# Reading a Helical Binder's Interface on a PhoU Domain, One Substitution at a Time

## The Surface Being Covered

The target is a PhoU domain-containing protein from a Candidatus Bathyarchaeota archaeon. The binder covers a face built almost entirely from target helices, where aromatic and aliphatic side chains sit among charged ones. The binder is a small helical protein of 94 residues, and it meets this face with its second and third helices and the loop between them.

Nothing here was measured in an experiment: the structures and the binding outcomes alike are computational predictions.

Target sequence: MSRIIDSGLEELSVTLHKMGELAYRIVLSAISECIQNRQAYNEVRKMADALVLMADNIEDKAFELIARFQPVASDLRTIKSYMKIAYDFVRFGRYALDN

Starting binder sequence: MDRDEAREVIRDVGDIAADLLQDVADADPDARDKAQDLRDDIRDFKDNVVDVIDFAPPELVEFLVKVFLALALRVLQEVEDFFERRDDDDDDDD

A model of the two together, with the target as the first chain:
């Protein structure tokens, strides 16, 4: 039987993976299209806005896990790094819009 | 790819991308701040991925490597385009 916190950690990793899939699409699409197509820019902007909402969700889940389980050093480091990676995805979505 | 190889690839590719962005910053004062910001963000992303490489599920590790390499390749292409454009249009006194 896995530890109780493991399901929460798995949920974070799945959510981060889904967020990353969106960020991956933005990175691949934004470089060649945004300047020349207003409709593509609006779609990238919506995806970048979705990344912000998903990052807020990851932070909420992460703080809930910390408050409920008071995790040991390696679990806490994992949760913190997942939050940092979520923020990285938000930044890359923002860079795609500014190009 | 095992986790040790992934860590080394991410560090090497991240360092190359960061160095190329610094080259852009050195070549064009108007691009300097943006290039250095992206360099710093790539270094941060590199460090954050390396930090989870031993702890994250294998599927997430593989995906993070894929995203990092895609980002790095786009940076390399943008840097190449930047310098190619400057070579073609470098009559501007820069």
């Amino acid at each position: 039987m896995s530890r109780i916190i493991d399901s929460g950690l798995e949920e974070l990793s799945v959510t981060l993976h889904k967020m990353g899939e969106l960020a991956y699409r933005i990175v691949l699409s934004a470089i060649s299209e945004c300047i020349q197509n207003r409709q593509a820019y609006n779609e990238v902007r919506k995806m970048a806005d979705a990344l912000v909402l998903m990052a807020d969700n990851i932070e909420d889940k992460a703080f809930e896990l910390i408050a409920r389980f008071q995790p040991v050093a390696s679990d806490l480091r994992t949760i913190k790094s997942y939050m940092k990676i979520a923020y990285d995805f938000v930044r890359f979505g923002r860079y795609a819009l500014d190009n | 790819m095992d986790r040790d190889e992934a860590r080394e690839v991410i560090r090497d590719v991240g360092d190359i991308a960061a160095d190329l962005l610094q080259d852009v910053a050195d070549a064009d004062p108007d691009a300097r701040d943006k290039a250095q910001d992206l360099r710093d963000d790539i270094r941060d992303f590199k460090d954050n991925v390396v930090d989870v490489i031993d702890f994250a599920p294998p599927e997430l590790v593989e995906f993070l490597v894929k995203v990092f390499l895609a980002l790095a390749l786009r940076v390399l292409q943008e840097v190449e385009d930047f310098f190619e454009r400057r070579d073609d249009d470098d009559d501007d006194d820069d």

On the target, one part of the site runs from Ser13 to Ile31, and the other from Ser74 to Asn99. Binder helix 2 lies along the second part, from Ser81 to Tyr95. Binder helix 3 mostly follows the first, from Ser13 to Ile31. Each variant below changes one or more binder residues and is compared with the parent, the best design so far.

## Helix 2 and the Tyr95 Edge

The first substitution is Asp37 to Glu, on binder helix 2. My guess is that it leaves binding unchanged, so the parent stays. Asp37 only grazes the target's Tyr95, and Glu37 does the same. The two side chains share a negative charge and differ little in length, which probably explains the tie.

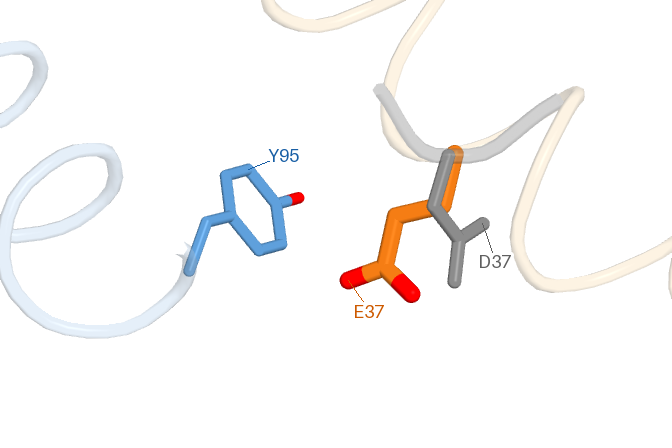
Close-up of Asp37 to Glu near the target's Tyr95, with the old side chain in gray, the new one in orange and the target's residues in blue. In every panel, a dashed line is a polar contact in that particular model; a bond that most other predictions lack is treated as absent in the text.

The next variant combines Leu38 to Phe, Phe63 to Tyr and Lys66 to Phe. Variant versus parent, on predicted binding: advantage to the parent. In the parent, Leu38 rests against the target's Tyr95, Phe63 covers His17, Gly20 and Glu21, and Lys66 lies along Tyr24. The model finds no reliable placement for the three new aromatic rings, perhaps because they need more room than this surface offers. Which substitution does the damage cannot be told.

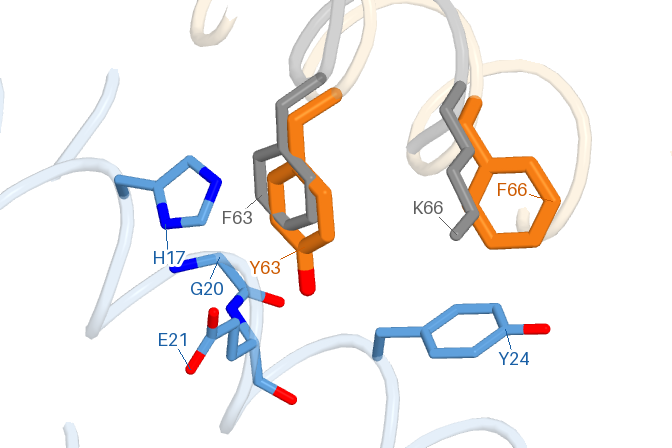
Close-up of Phe63 to Tyr and Lys66 to Phe near the target's His17, Gly20, Glu21 and Tyr24.

Now Asp41 to Tyr, Asp51 to Gln and Leu60 to Tyr are made together. Predicted affinity for the target: much worse, and the parent is kept. Asp41 forms a salt bridge with the target's Arg91 and a hydrogen bond to Tyr95, Asp51 touches Ser81 lightly, and Leu60 sits against Ser13, His17 and Tyr82. The variant's pose is not dependable. Tyr41 has no negative charge to offer Arg91, a likely part of the loss, but the three changes are not separated.

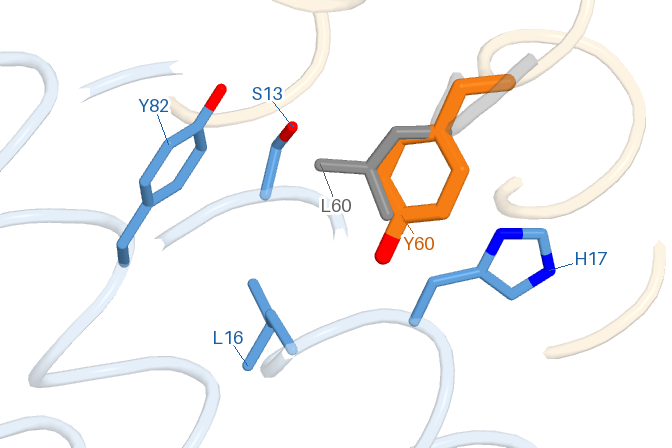
Close-up of Leu60 to Tyr, laid onto the earlier design's pose, near the target's Ser13, Leu16, His17 and Tyr82.

## The Lys84 to Asp88 Stretch and the Loop

Asn48 to Arg is a single change in the middle of helix 2. Predicted binding of the target by this binder deteriorates sharply after it, and Asn48 remains. Asn48 lies against the target's Lys84 and Ile85 and hydrogen-bonds to Asp88. The model cannot place Arg48 with confidence. Arginine could pair with Asp88, but it also brings positive charge near Lys84 and Arg91, which may offset that attraction.

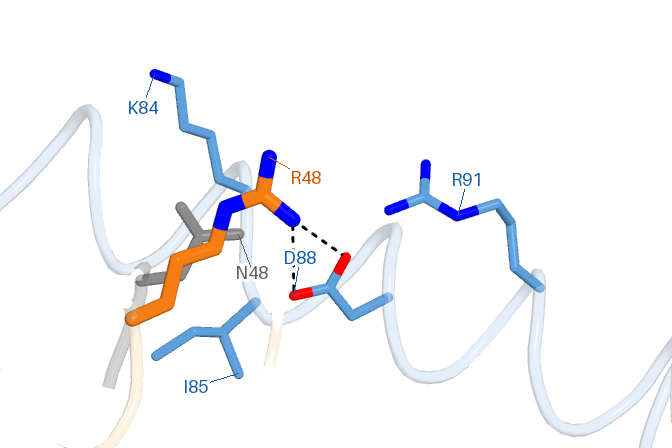
Close-up of Asn48 to Arg near the target's Lys84, Ile85, Asp88 and Arg91.

Ala56 to Lys changes the loop between helices 2 and 3. For predicted binding to the target it is very harmful, and the parent holds. Ala56 is a small side chain nestled against the target's Tyr82. Lys56 is long and charged, and its position is left unresolved. A plausible reading is that this close contact has little room for the extra length.

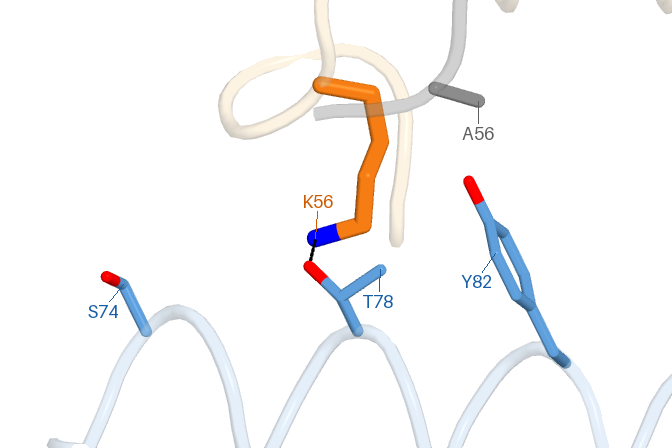
Close-up of Ala56 to Lys near the target's Ser74, Thr78 and Tyr82.

Asn48 to Leu returns to the same helix 2 position with a greasy side chain. This variant is predicted to lose a great deal of affinity, so Asn48 stays. Leucine is similar in size to asparagine but cannot hydrogen-bond to the target's Asp88, and that is the likeliest cost. Its modelled pose is too uncertain to show more.

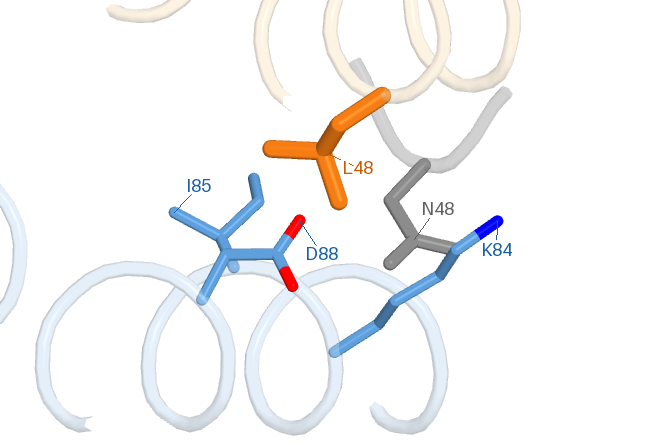
Close-up of Asn48 to Leu near the target's Lys84, Ile85 and Asp88.

Next come Val52 to Glu, Phe63 to Asn and Leu64 to Ile. My guess is that the set weakens binding, and none of it is kept. Val52 covers the target's Ser81, Tyr82 and Ile85, Phe63 covers His17, Gly20 and Glu21, and Leu64 meets Ile85. Glutamate puts a charge where valine had a nonpolar contact, which may contribute. The new pose is not trustworthy, and the effects cannot be divided among the three.

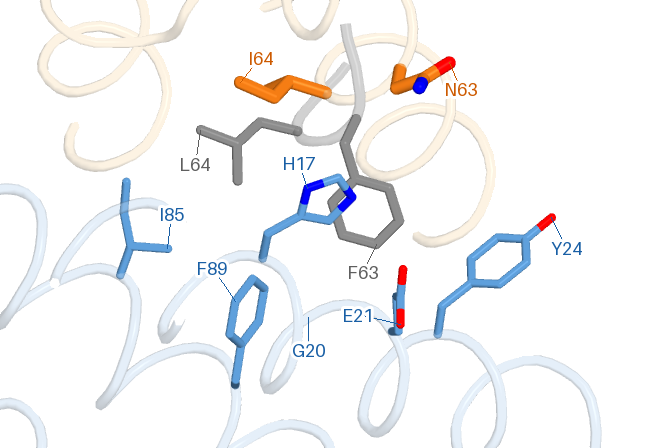
Close-up of Phe63 to Asn and Leu64 to Ile, laid onto the earlier design's pose, near the target's His17, Gly20, Glu21, Tyr24, Ile85 and Phe89.

## The Aromatic Patch at Phe89 and Phe92

Phe45 to Tyr alters a helix 2 residue facing the target's Asp88, Phe89 and Phe92. Variant versus parent, on predicted binding: advantage to the variant. Tyr45 is carried forward. It touches the same three residues, so the ring is retained while a polar hydroxyl is added, which may suit a patch that mixes aromatic rings with an acid. Nearby, Val67 gains contact with Phe92 and Val52 loses Ile85.

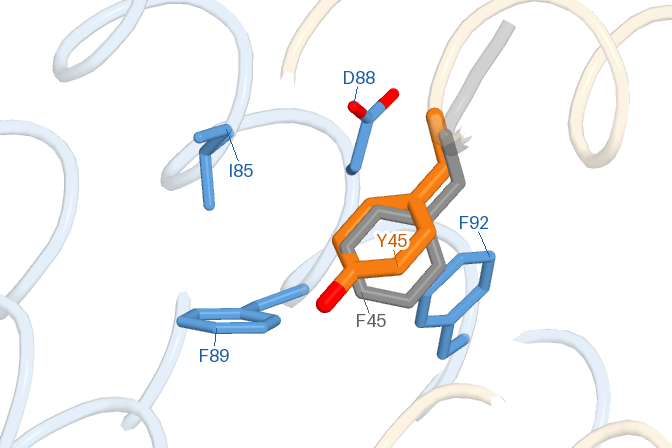
Close-up of Phe45 to Tyr near the target's Ile85, Asp88, Phe89 and Phe92.

On helix 3, Glu59 to Lys, Phe63 to Gly and Val67 to Ser are combined. Predicted affinity for the target: much worse, and the Tyr45 parent remains. Glu59 only skims the target's His17, whereas Phe63 covers His17, Gly20, Glu21 and Tyr24, and Val67 meets Tyr24, Phe89 and Phe92. Glycine has no side chain to replace phenylalanine's cover, a probable factor. The pose is unreliable and the blame is shared.

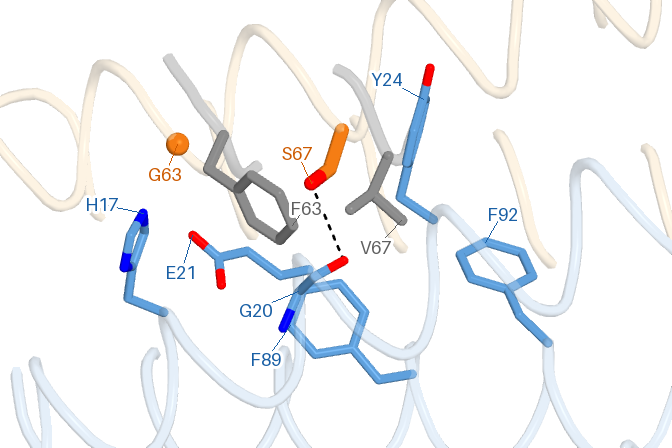
Close-up of Val67 to Ser and Phe63 to Gly near the target's His17, Gly20, Glu21, Tyr24, Phe89 and Phe92.

Lys66 to Ala shortens a helix 3 side chain. Predicted binding of the target by this binder deteriorates strongly after it, so Lys66 stays. Lys66 lies along the target's Tyr24, and Ala66 makes only a faint contact there. Lost reach is a reasonable inference, but so small a change in contacts does not fully account for so large a drop.

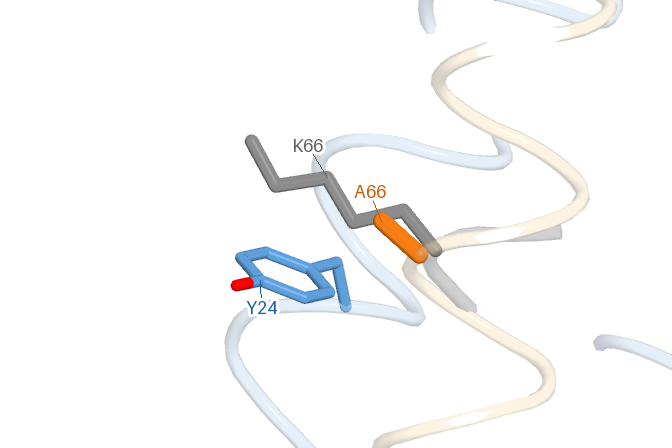
Close-up of Lys66 to Ala near the target's Tyr24.

Asp37 to Glu, Val67 to Ser and Ala70 to Val are tested as a group. For predicted binding to the target, the group is very harmful, and the parent is unchanged. Ser67 keeps Tyr24 but loses the target's Phe89 and Phe92, while Val70 still meets Tyr24 as Ala70 did. Glu37 has no lasting contact. Val52 gains Ile85, but Asn48 loses Ile85, Phe55 loses Ser74 and Ala56 loses Tyr82. Serine's polarity may suit the aromatic patch poorly, though no single change is isolated.

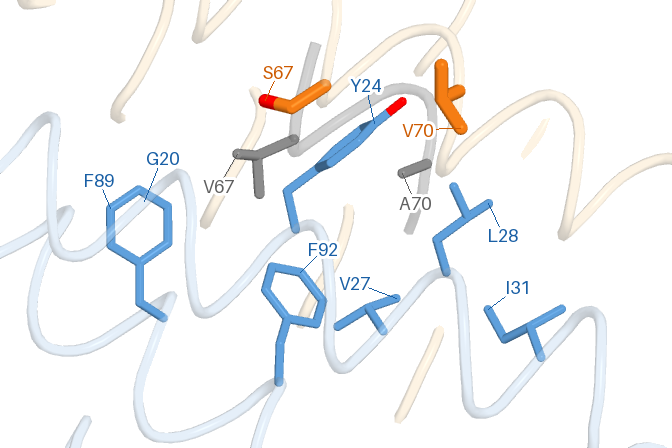
Close-up of Val67 to Ser and Ala70 to Val near the target's Gly20, Tyr24, Val27, Leu28, Ile31, Phe89 and Phe92.

Tyr45 to Val removes the ring from position 45. The variant is predicted to lose much of its affinity for the target, and Tyr45 is retained. Valine is smaller and not aromatic, so it probably covers the target's Phe89 and Phe92 less well. The model gives it no firm position.

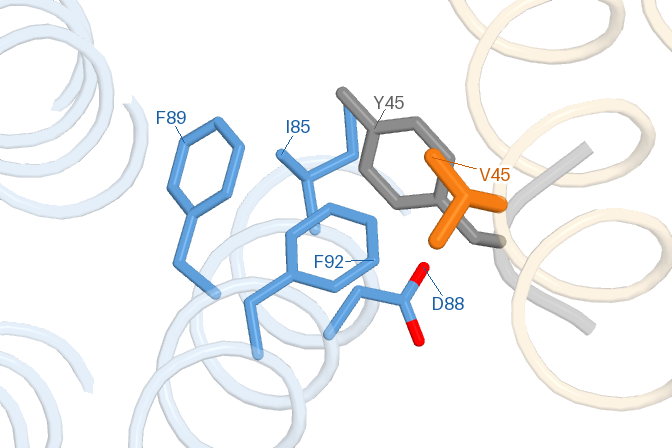
Close-up of Tyr45 to Val near the target's Ile85, Asp88, Phe89 and Phe92.

Asp41 to Glu, Tyr45 to His and Glu59 to Lys are made together. My guess is that they weaken binding severely, and the parent goes on. Glu41 keeps the negative charge that Asp41 uses with the target's Arg91, but on a longer side chain. His45 has a smaller, more polar ring than Tyr45, which may matter against Phe89 and Phe92. With an uncertain pose and three changes, this remains a suspicion.

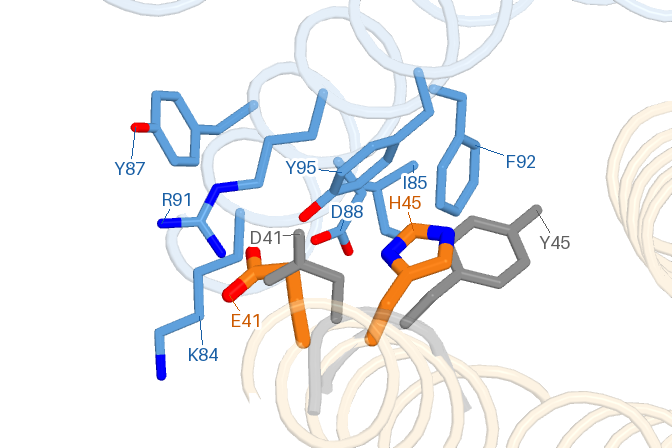
Close-up of Tyr45 to His and Asp41 to Glu, laid onto the earlier design's pose, near the target's Lys84, Ile85, Tyr87, Asp88, Arg91, Phe92 and Tyr95.

## Helix 3 Beside Ser13, His17 and Tyr82

Leu60 to Trp enlarges a helix 3 side chain. Variant versus parent, on predicted binding: a large advantage to the parent. Leu60 fits against the target's Ser13, His17 and Tyr82. Trp60 is much bulkier and has no dependable placement, so crowding is the simplest inference.

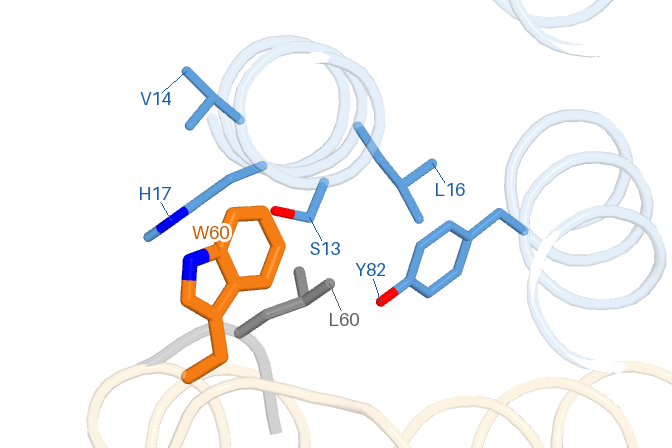
Close-up of Leu60 to Trp, laid onto the earlier design's pose, near the target's Ser13, Val14, Leu16, His17 and Tyr82.

## Position 45 Once More

Tyr45 to Ile tries another branched aliphatic on helix 2. Predicted affinity for the target: much worse, and Tyr45 stays. Isoleucine is larger than valine but still has neither ring nor hydroxyl, and that shared lack plausibly explains the result at the target's Asp88, Phe89 and Phe92. Its pose is also unsettled.

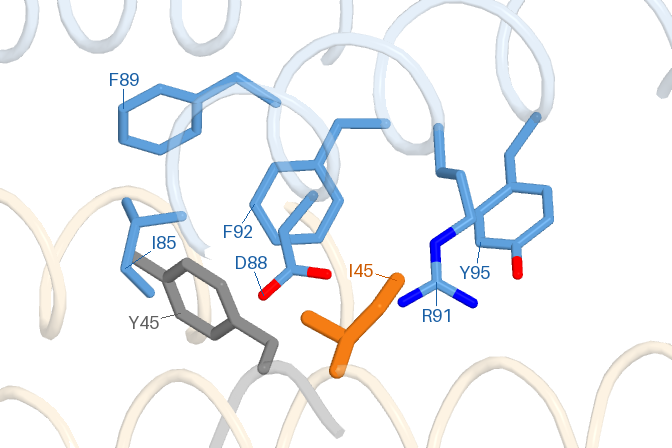
Close-up of Tyr45 to Ile near the target's Ile85, Asp88, Phe89, Arg91, Phe92 and Tyr95.

## Helix 3 Over Gly20 and Glu21

Phe63 to Lys exchanges a ring for a long charged chain. Predicted binding of the target by this binder improves after it, and Lys63 joins Tyr45 in the parent. Lys63 still covers the target's His17, Gly20 and Glu21, gives up Tyr24, and gains a salt bridge with Glu21. That pairing of opposite charges is the likely benefit. Leu60 also reaches Leu16, and Val67 reaches Gly20.

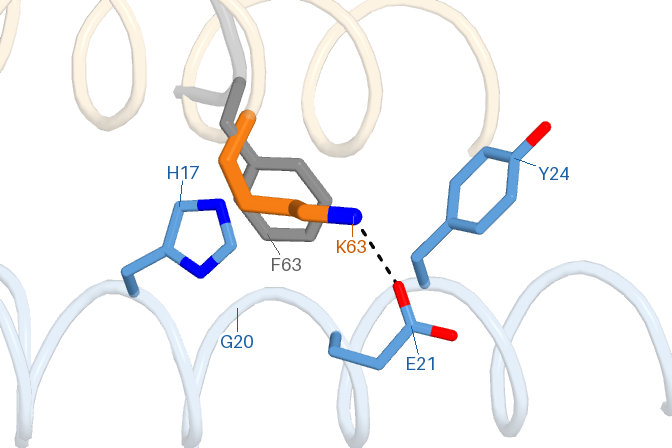
Close-up of Phe63 to Lys near the target's His17, Gly20, Glu21 and Tyr24.

## The Ala30, Ile31 and Asn99 End

Arg74 to Phe sits further along helix 3. For predicted binding to the target it is beneficial, and Phe74 is carried forward. Arg74 touches the target's Ile31, and its side chain hydrogen-bonds to the backbone of Tyr95. Phe74 gives up that bond but lies against Ala30, Ile31 and Asn99. A nonpolar ring probably suits Ala30 and Ile31 better than a charge does.

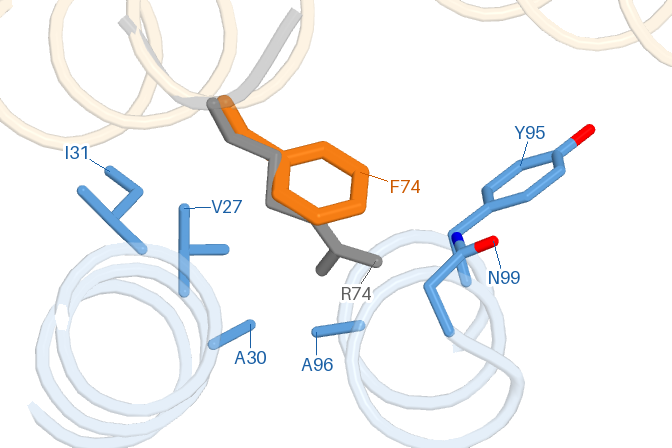
Close-up of Arg74 to Phe near the target's Val27, Ala30, Ile31, Tyr95, Ala96 and Asn99.

## Both Helices, From Tyr95 to Tyr24

Lys34 to Tyr, Lys66 to Ala and Glu78 to Met are introduced together. The variant is predicted to gain affinity for the target, and all three changes enter the parent. Lys34 had no steady contact. Tyr34 lies against the target's Tyr95, and its side chain hydrogen-bonds to that residue's backbone. Asp37 and Leu38 now also hydrogen-bond to Tyr95 through their own backbones. Ala66 keeps contact with Tyr24, while Met78 touches Asn99 more lightly than Glu78 did. The new contacts around Tyr95 may well help, but the credit belongs to the group.

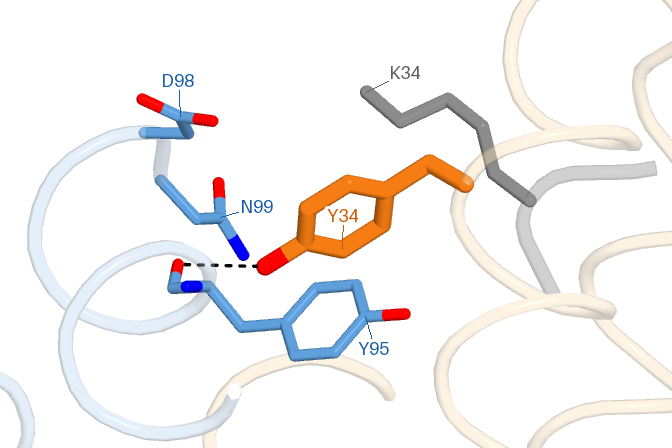
Close-up of Lys34 to Tyr near the target's Tyr95, Asp98 and Asn99.

Asn48 to Arg is now made again, in this later parent. My guess is that it leaves binding unchanged, and Asn48 is kept. Arg48 covers the target's Lys84, Ile85 and Asp88 and forms a salt bridge with Asp88, but it also sits close to the like charges of Lys84 and Arg91. Attraction and repulsion may roughly cancel. Asp41 loses its contact with Arg91.

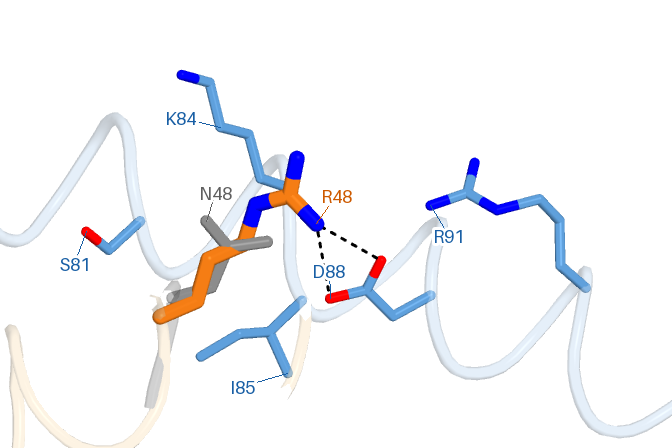
Close-up of Asn48 to Arg near the target's Ser81, Lys84, Ile85, Asp88 and Arg91.

## The Complete Interface

The overall best design is the parent of that last comparison. It carries Tyr34, Tyr45, Lys63, Ala66, Phe74 and Met78, and its predicted advantage over the starting binder is large.

Final binder sequence: MDRDEAREVIRDVGDIAADLLQDVADADPDARDYAQDLRDDIRDYKDNVVDVIDFAPPELVEKLVAVFLALALFVLQMVEDFFERRDDDDDDDD

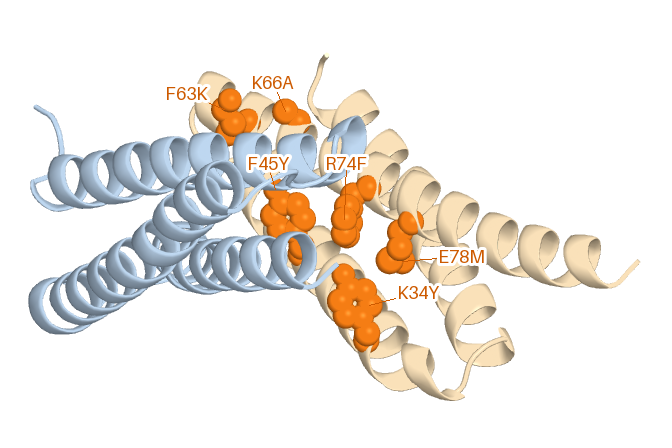
The whole final complex, with the target in pale blue, the binder in pale orange and the side chains that differ from the start as orange spheres.

## What This Target Wants From a Binder

The predictions favor an aromatic side chain with a hydroxyl at position 45, facing the target's Asp88, Phe89 and Phe92. Tyrosine is preferred to phenylalanine there, and valine and isoleucine are both strongly disfavored. At position 63, a long positive side chain that can pair with Glu21 does well. At position 74, a nonpolar ring suits Ala30 and Ile31.

Position 60 calls for leucine's modest size beside Ser13, His17 and Tyr82. Tryptophan alone is costly there, and tyrosine appears only in a losing group. Position 56 should stay small against Tyr82, since lysine is predicted to be very harmful. Position 48 favors a polar side chain that can engage Asp88. Leucine does badly, while arginine goes from a large loss in the starting design to a tie in the later one.

Other lessons are less certain. Asp41 is worth keeping for its salt bridge with Arg91 and its hydrogen bond to Tyr95, though its replacements were only tested in groups. The same holds for Val67, where serine appears in two losing groups. Alanine at position 66 is harmful alone in an earlier parent, yet belongs to a favorable group later, so its value seems to depend on its surroundings. Tyrosine at position 34 looks promising beside Tyr95, but it has not been tested apart from its companions.

Overall, the predictions favor matching each patch of the target: rings and nonpolar side chains over its greasy areas, opposite charges beside Glu21 and Arg91, and no extra bulk where the fit is already close.